The target is the lactose-specific IIa component of the PTS system from Coriobacteriales.

Target sequence: MTAEDLEALQLTCFEIIGYVGAAKSSYVGSIAKAKEGDFEGAESLIREGDDNYNRGHSVHMKLLQADAAGDRDPVAPLILLHAEDQMASAETVKILATNLIAVYQELKELQKS

Starting nanobody, numbered sequentially along its chain: EVQLVESGGGLVQPGGSLTLSCAASGFTISSYIMAWYRQAPGKKRELVAGIGTLGKTKYADSVKGRFTISRDNAKNSVYLQMNSLRAEDTAVYYCAALDLDEGSPEYGVFYWGQGTLVTVSS

Co-folded model of the target and the binder:
Amino acid sequence: MTAEDLEALQLTCFEIIGYVGAAKSSYVGSIAKAKEGDFEGAESLIREGDDNYNRGHSVHMKLLQADAAGDRDPVAPLILLHAEDQMASAETVKILATNLIAVYQELKELQKS
Amino acid sequence: EVQLVESGGGLVQPGGSLTLSCAASGFTISSYIMAWYRQAPGKKRELVAGIGTLGKTKYADSVKGRFTISRDNAKNSVYLQMNSLRAEDTAVYYCAALDLDEGSPEYGVFYWGQGTLVTVSS
Repeated sequence: MTAEDLEALQLTCFEIIGYVGAAKSSYVGSIAKAKEGDFEGAESLIREGDDNYNRGHSVHMKLLQADAAGDRDPVAPLILLHAEDQMASAETVKILATNLIAVYQELKELQKS
Repeated sequence: EVQLVESGGGLVQPGGSLTLSCAASGFTISSYIMAWYRQAPGKKRELVAGIGTLGKTKYADSVKGRFTISRDNAKNSVYLQMNSLRAEDTAVYYCAALDLDEGSPEYGVFYWGQGTLVTVSS
């Protein structure tokens, strides 16, 4: 792999990390909205996070397709591992955020009794 | 403490030019990928331009040929030269950074600036 090819891969990883980092921020913000009782705002932030996650996933899918086709060197620099870690992190945060929103909804219902 | 401070935003007429600056403090940009993002009202934040540690650049299709990203490691700054501005370029522009020094305790950490507003209007 040339230094130019490595730098191109690093820029691609940067793009993935930026999009999924934005997704994670939206998912975390949704928990805060639910804590305030703003469940419409929480749901909106989940959708915003999904839009960003899907953009990052689309960029990552191009790398997976190139690997499957044999169209890139079989090299995984640490920043690619970081990009994949951030994707998994965003997915995990989404699962927790949606469950915490449900808990806050149930807490609000219990407070009515 | 890591900070990215954007400047140079403002009101400009269509067809005009503007230069954005991003000054970094708390770190040296030499081992960082640097980029500009933008977010128009009601739109998703999008990558505009990125520049690698060795100077390789990447641009959104919508700005190719009109915008130029550059870095000056000695001044710890990144620039976005915007030419032939259009109404659709109106947005808040954000500087972003990612540490690529594997020996750094901040390796892989992604930083955002606070943004600078660019308005393209006649």

All structures and binding effects here are computed estimates, and none has been tested experimentally.

Problem: Does A96Y make this nanobody a better or a worse binder?

Solution: A far worse one, by prediction, so the starting design remains the parent. Ala96 in CDR3 only grazes the target's Phe14, and the mutant cannot be placed reliably. There may be no room for a tyrosine ring.

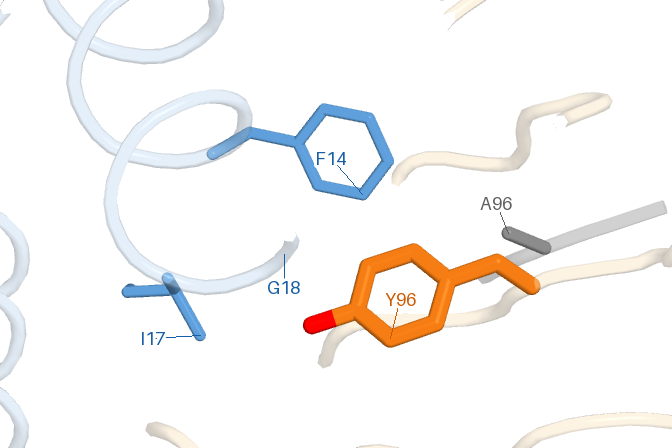
A96Y, with the old side chain in gray, the new one in orange, and target Phe14, Ile17 and Gly18 in blue. In every panel, a dashed line is a polar contact in that particular model; some don't hold up in repeat predictions, and the text doesn't count them.

Problem: Does I33L hurt binding?

Solution: No, it is predicted to help greatly, and this mutant becomes the parent. In CDR1, Ile33 rests against target Gln10, Leu11 and Phe14; Leu33 keeps only Gln10 and Phe14. Among other shifts, binder Lys58 picks up Leu11, and the backbone of binder Leu47 hydrogen-bonds to target Tyr19. Leucine's different branching may let the interface settle better, though the contacts hardly explain so large a gain.

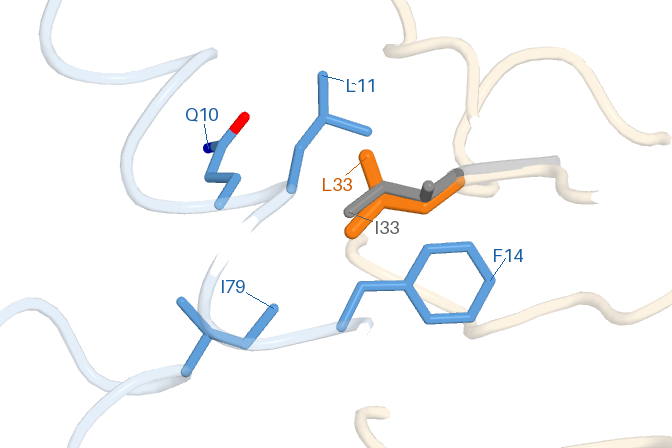
I33L beside target Gln10, Leu11 and Phe14.

Problem: What's the likely effect of G52N+T53N?

Solution: A large predicted loss in binding, so the parent stays. In CDR2, Gly52 brushes target Glu7 and Leu11, while Thr53's backbone hydrogen-bonds to Glu7. The mutant has no dependable binding pose. The loop may need glycine's small size, but either substitution could be responsible.

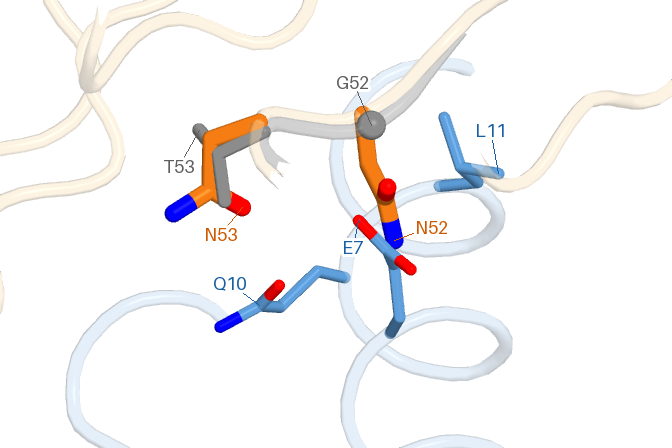
G52N+T53N laid onto the parent's pose, near target Glu7, Gln10 and Leu11.

Problem: How does the Y107G mutant bind compared with the parent?

Solution: It is predicted to bind more weakly and is dropped. Tyr107 in CDR3 lies against target Leu78 and hydrogen-bonds to the target's backbone at Ile79. Glycine, with neither ring nor hydroxyl, keeps no lasting contact, which probably explains the loss.

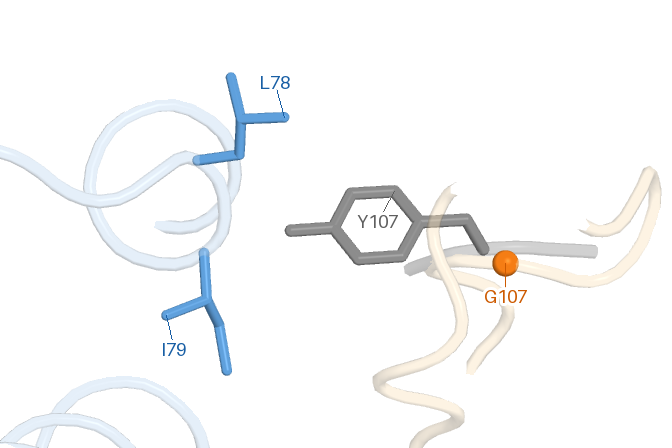
Y107G beside target Leu78 and Ile79.

Problem: If the G55L mutant were made, would it lose its grip?

Solution: No, its predicted grip stays about the same, and the parent is retained. CDR2 position 55 hydrogen-bonds to target Glu7 through its backbone, which leucine can also do. An added bond from binder Thr53 to Glu7 brings no evident benefit.

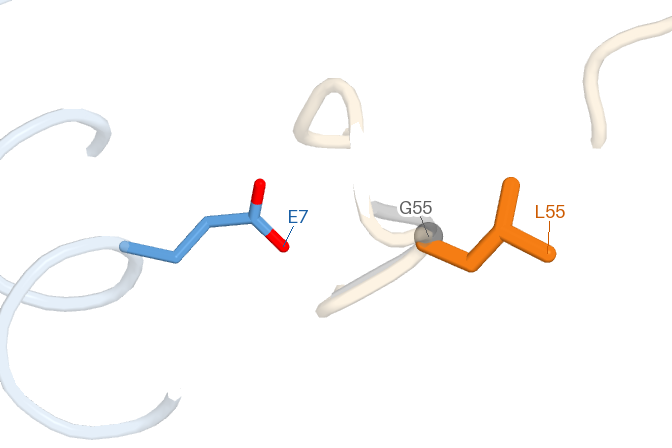
G55L next to target Glu7.

Problem: Does L33Y give a better or a worse binder?

Solution: A far worse one in the model, so Leu33 stays. Leucine fits against target Gln10 and Phe14, whereas the tyrosine mutant finds no convincing placement. A long, rigid ring is probably too much for this CDR1 position.

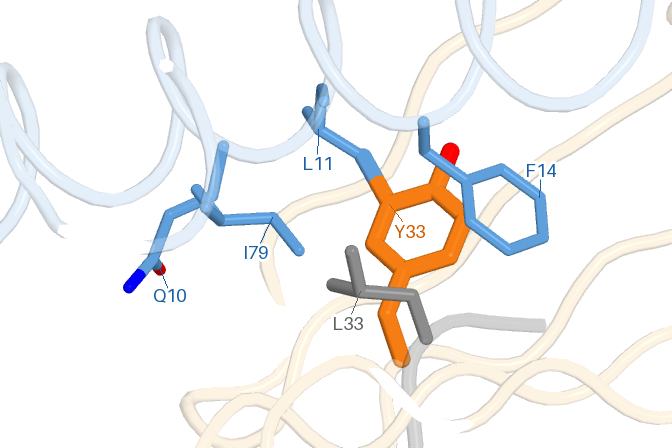
L33Y near target Gln10, Leu11 and Phe14.

Problem: Does K58L+L98M hurt binding?

Solution: Yes, predicted binding suffers badly, and the pair is discarded. Lys58 in CDR2 touches target Leu11 and forms a salt bridge with Glu15, while Leu98 in CDR3 meets target Phe14 and Ile79. The mutant's position on the target is uncertain. Losing the charge pair is a plausible cause, but neither substitution is tested alone.

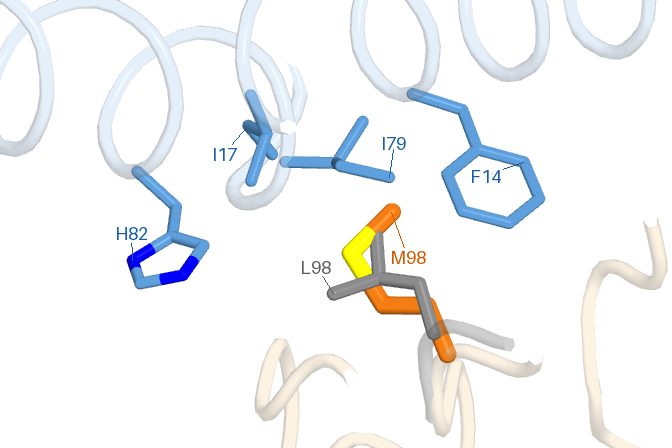
L98M among target Phe14, Ile17, Ile79 and His82.

Problem: What's the likely effect of L33M+F110R?

Solution: A steep loss in binding is expected, leaving the parent unchanged. Binder Leu33 contacts target Gln10 and Phe14, and Phe110 in CDR3 covers target Phe14, Ile17 and Gly18. No trustworthy complex emerges for the mutant. Burying arginine's charge on that nonpolar patch could be costly, although methionine may share the blame.

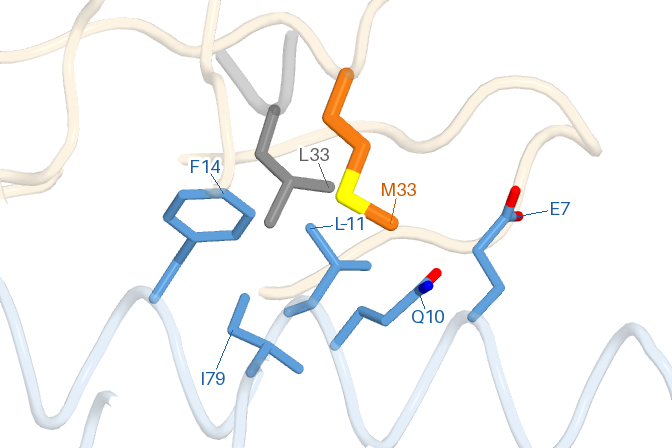
L33M beside target Gln10, Leu11 and Phe14.

Problem: How does L54K+V109R bind compared with the parent?

Solution: More tightly, according to the prediction, and it becomes the parent. In CDR2, Lys54 keeps leucine's backbone hydrogen bond to target Glu7 but loses its packing there. CDR3 position 109 has no steady partner before or after, while binder Leu98 gains target Ile17. The contacts offer little explanation; extra positive charge may suit this acidic target.

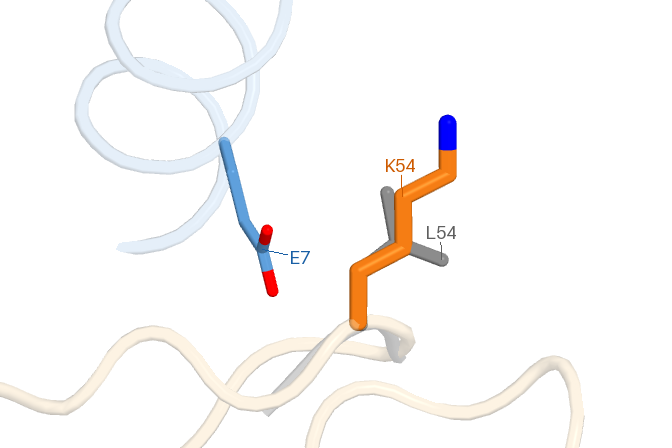
L54K next to target Glu7.

Problem: Would a G55L+L100N mutant lose its grip?

Solution: No, the modelled grip is about the same, and neither substitution is kept. Binder position 55 retains its backbone bond to target Glu7, and binder Thr53 again adds a bond there. In CDR3, Asn100 trades leucine's packing against target Gln10 and Ile79 for a hydrogen bond to Gln10, perhaps an even exchange.

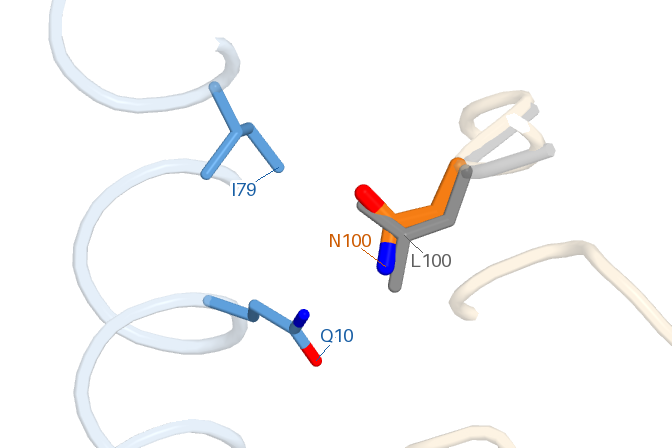
L100N with target Gln10 and Ile79.

Problem: Does L98M+G108L make a better or a worse binder?

Solution: A better one, by prediction, and both substitutions carry forward. Met98 touches target Phe14, Ile17 and Ile79, as leucine does. Also in CDR3, Leu108 preserves glycine's backbone bond to target His82 and adds packing against Ile79 and His82. Binder Glu46 gains a salt bridge to target Arg55, while binder Leu100 and Tyr107 release Ile79. Extra nonpolar burial may help, but neither substitution can claim sole credit.

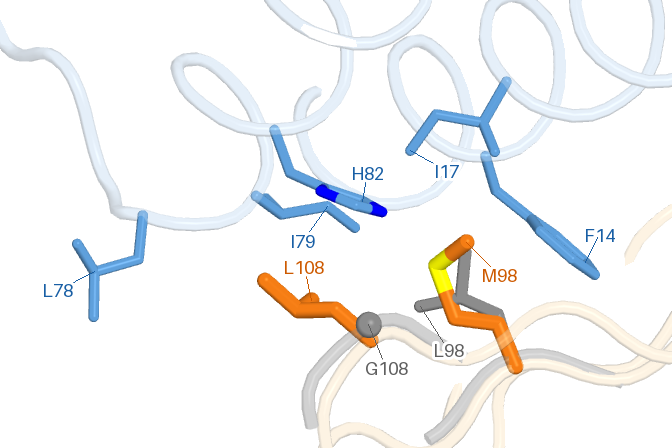
L98M+G108L among target Phe14, Ile17, Ile79 and His82.

Problem: Does L108I+F110L hurt binding?

Solution: Yes, computed binding weakens, so the parent stays. Binder Ile108 holds target His82 but loses Ile79. Binder Leu110 reaches only target Ile17, where phenylalanine also covers Phe14 and Gly18. New framework contacts with target Gly18, Tyr19 and Glu48 apparently fail to offset the thinner CDR3 packing.

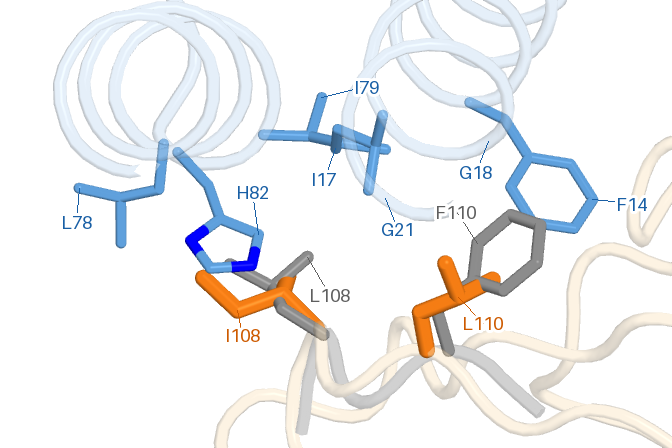
L108I+F110L near target Phe14, Ile17, Gly18, Ile79 and His82.

Problem: What's the likely effect of L33I+F110L?

Solution: No real change in predicted binding, and the parent is kept. Binder Ile33 regains target Leu11, while binder Leu110 loses target Gly18 but holds Phe14 and Ile17. Leucine thus seems tolerable at 110, suggesting that the previous loss involves Ile108. The earlier advantage of Leu33 over isoleucine is not apparent here, so it may depend on context.

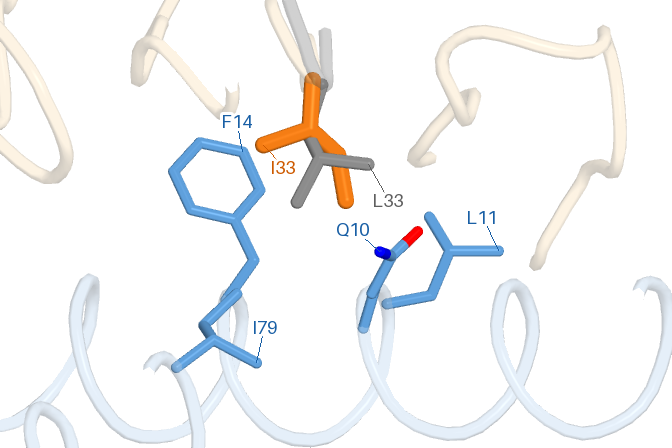
L33I beside target Gln10, Leu11 and Phe14.

Problem: How does I51L+A96V bind compared with the parent?

Solution: About equally in the model, so it is not adopted. CDR2 position 51 only skims target Leu11 with either side chain. Binder Val96 turns alanine's glancing contact with target Phe14 into real packing, without an overall gain. The position seems to accept a small enlargement, though not tyrosine.

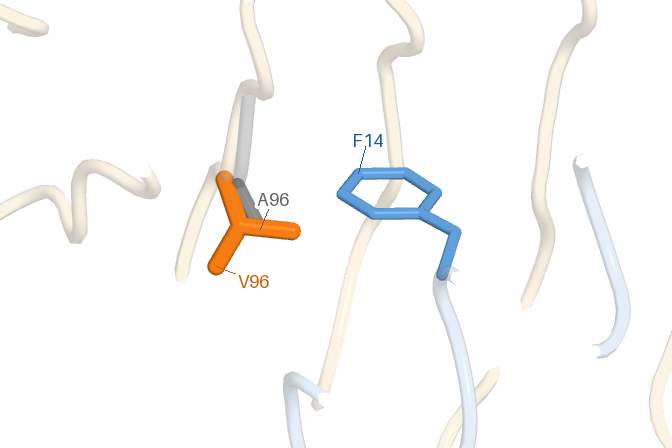
A96V next to target Phe14.

Problem: If K56N+A97W were made, would it lose its grip?

Solution: Yes, its grip is expected to loosen, and the parent stays. Lys56 in CDR2 stretches along target Glu4, Glu7, Ala8 and Leu11, forming a salt bridge with Glu4. The shorter, neutral Asn56 contacts only Glu7, albeit with an extra hydrogen bond, and binder Gly55 loses its bond there. CDR3 position 97 scarcely reaches target Phe14 either way. Lysine's lost reach and charge may explain the result, though tryptophan's bulk could also matter.

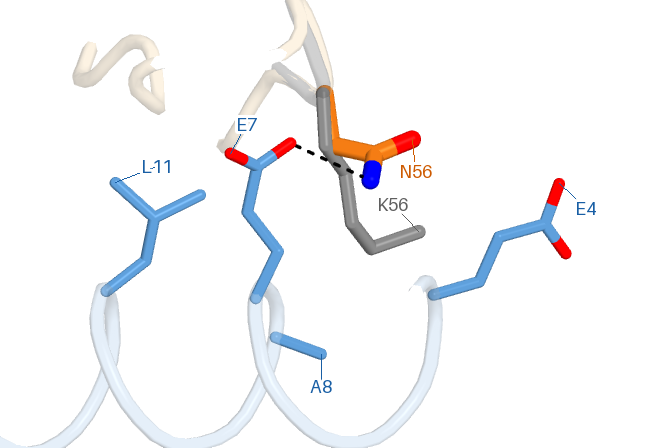
K56N with target Glu4, Glu7, Ala8 and Leu11.

Problem: Does G52R+K54T give a better or a worse binder?

Solution: A far worse one is predicted, and it is set aside. Binder Gly52 lightly touches target Glu7 and Leu11, and binder Lys54 bonds to Glu7 through its backbone. The mutant cannot be positioned with confidence. Both mutants that enlarge Gly52 fare badly, suggesting crowding, but each carries a second substitution.

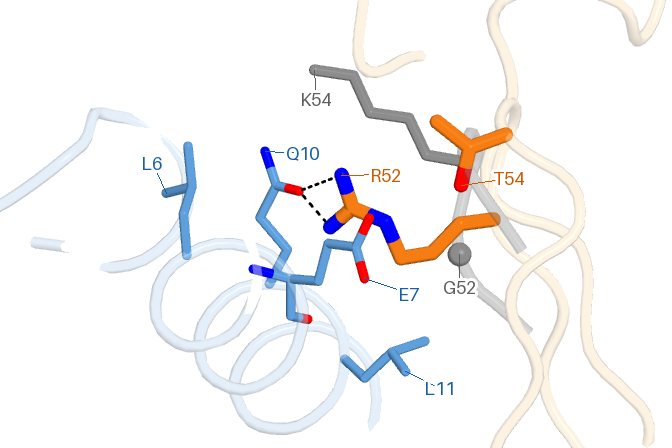
G52R+K54T near target Leu6, Glu7, Gln10 and Leu11.

The best design overall carries I33L+L54K+L98M+G108L+V109R. It is predicted to bind far better than the start, with a confidently modelled interface.

Final sequence: EVQLVESGGGLVQPGGSLTLSCAASGFTISSYLMAWYRQAPGKKRELVAGIGTKGKTKYADSVKGRFTISRDNAKNSVYLQMNSLRAEDTAVYYCAAMDLDEGSPEYLRFYWGQGTLVTVSS

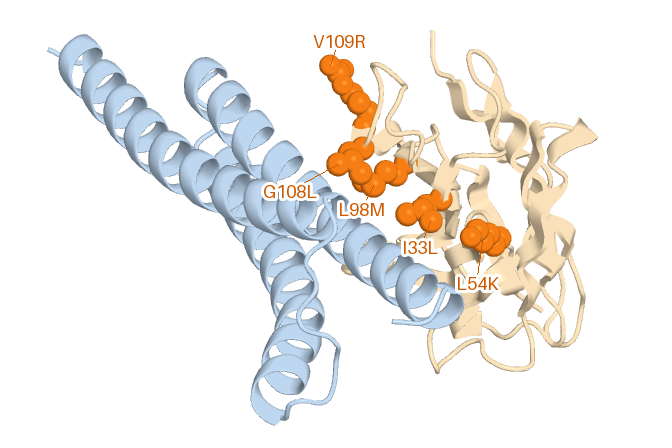
The final complex, with the target in pale blue, the binder in pale orange and the changed side chains as orange spheres.

The predictions favor a binder that covers the target's helical patch of Phe14, Ile17 and Ile79 with nonpolar side chains: leucine at 33, methionine at 98 together with leucine at 108, and phenylalanine at 110, where leucine can also serve. Binder Tyr107 extends that cover to target Leu78.

Around this patch, they favor a CDR2 backbone that hydrogen-bonds to target Glu7, with binder Lys56 and Lys58 pairing with target Glu4 and Glu15. Lysine at 54 and arginine at 109 help as a pair.

On the binder, the models argue against tyrosine at 33 or 96 and glycine at 107. Less certainly, since the evidence comes from double mutants, they discourage enlarging Gly52, replacing Lys56 or Lys58 with neutral residues, putting isoleucine at 108 and placing a charge at 110.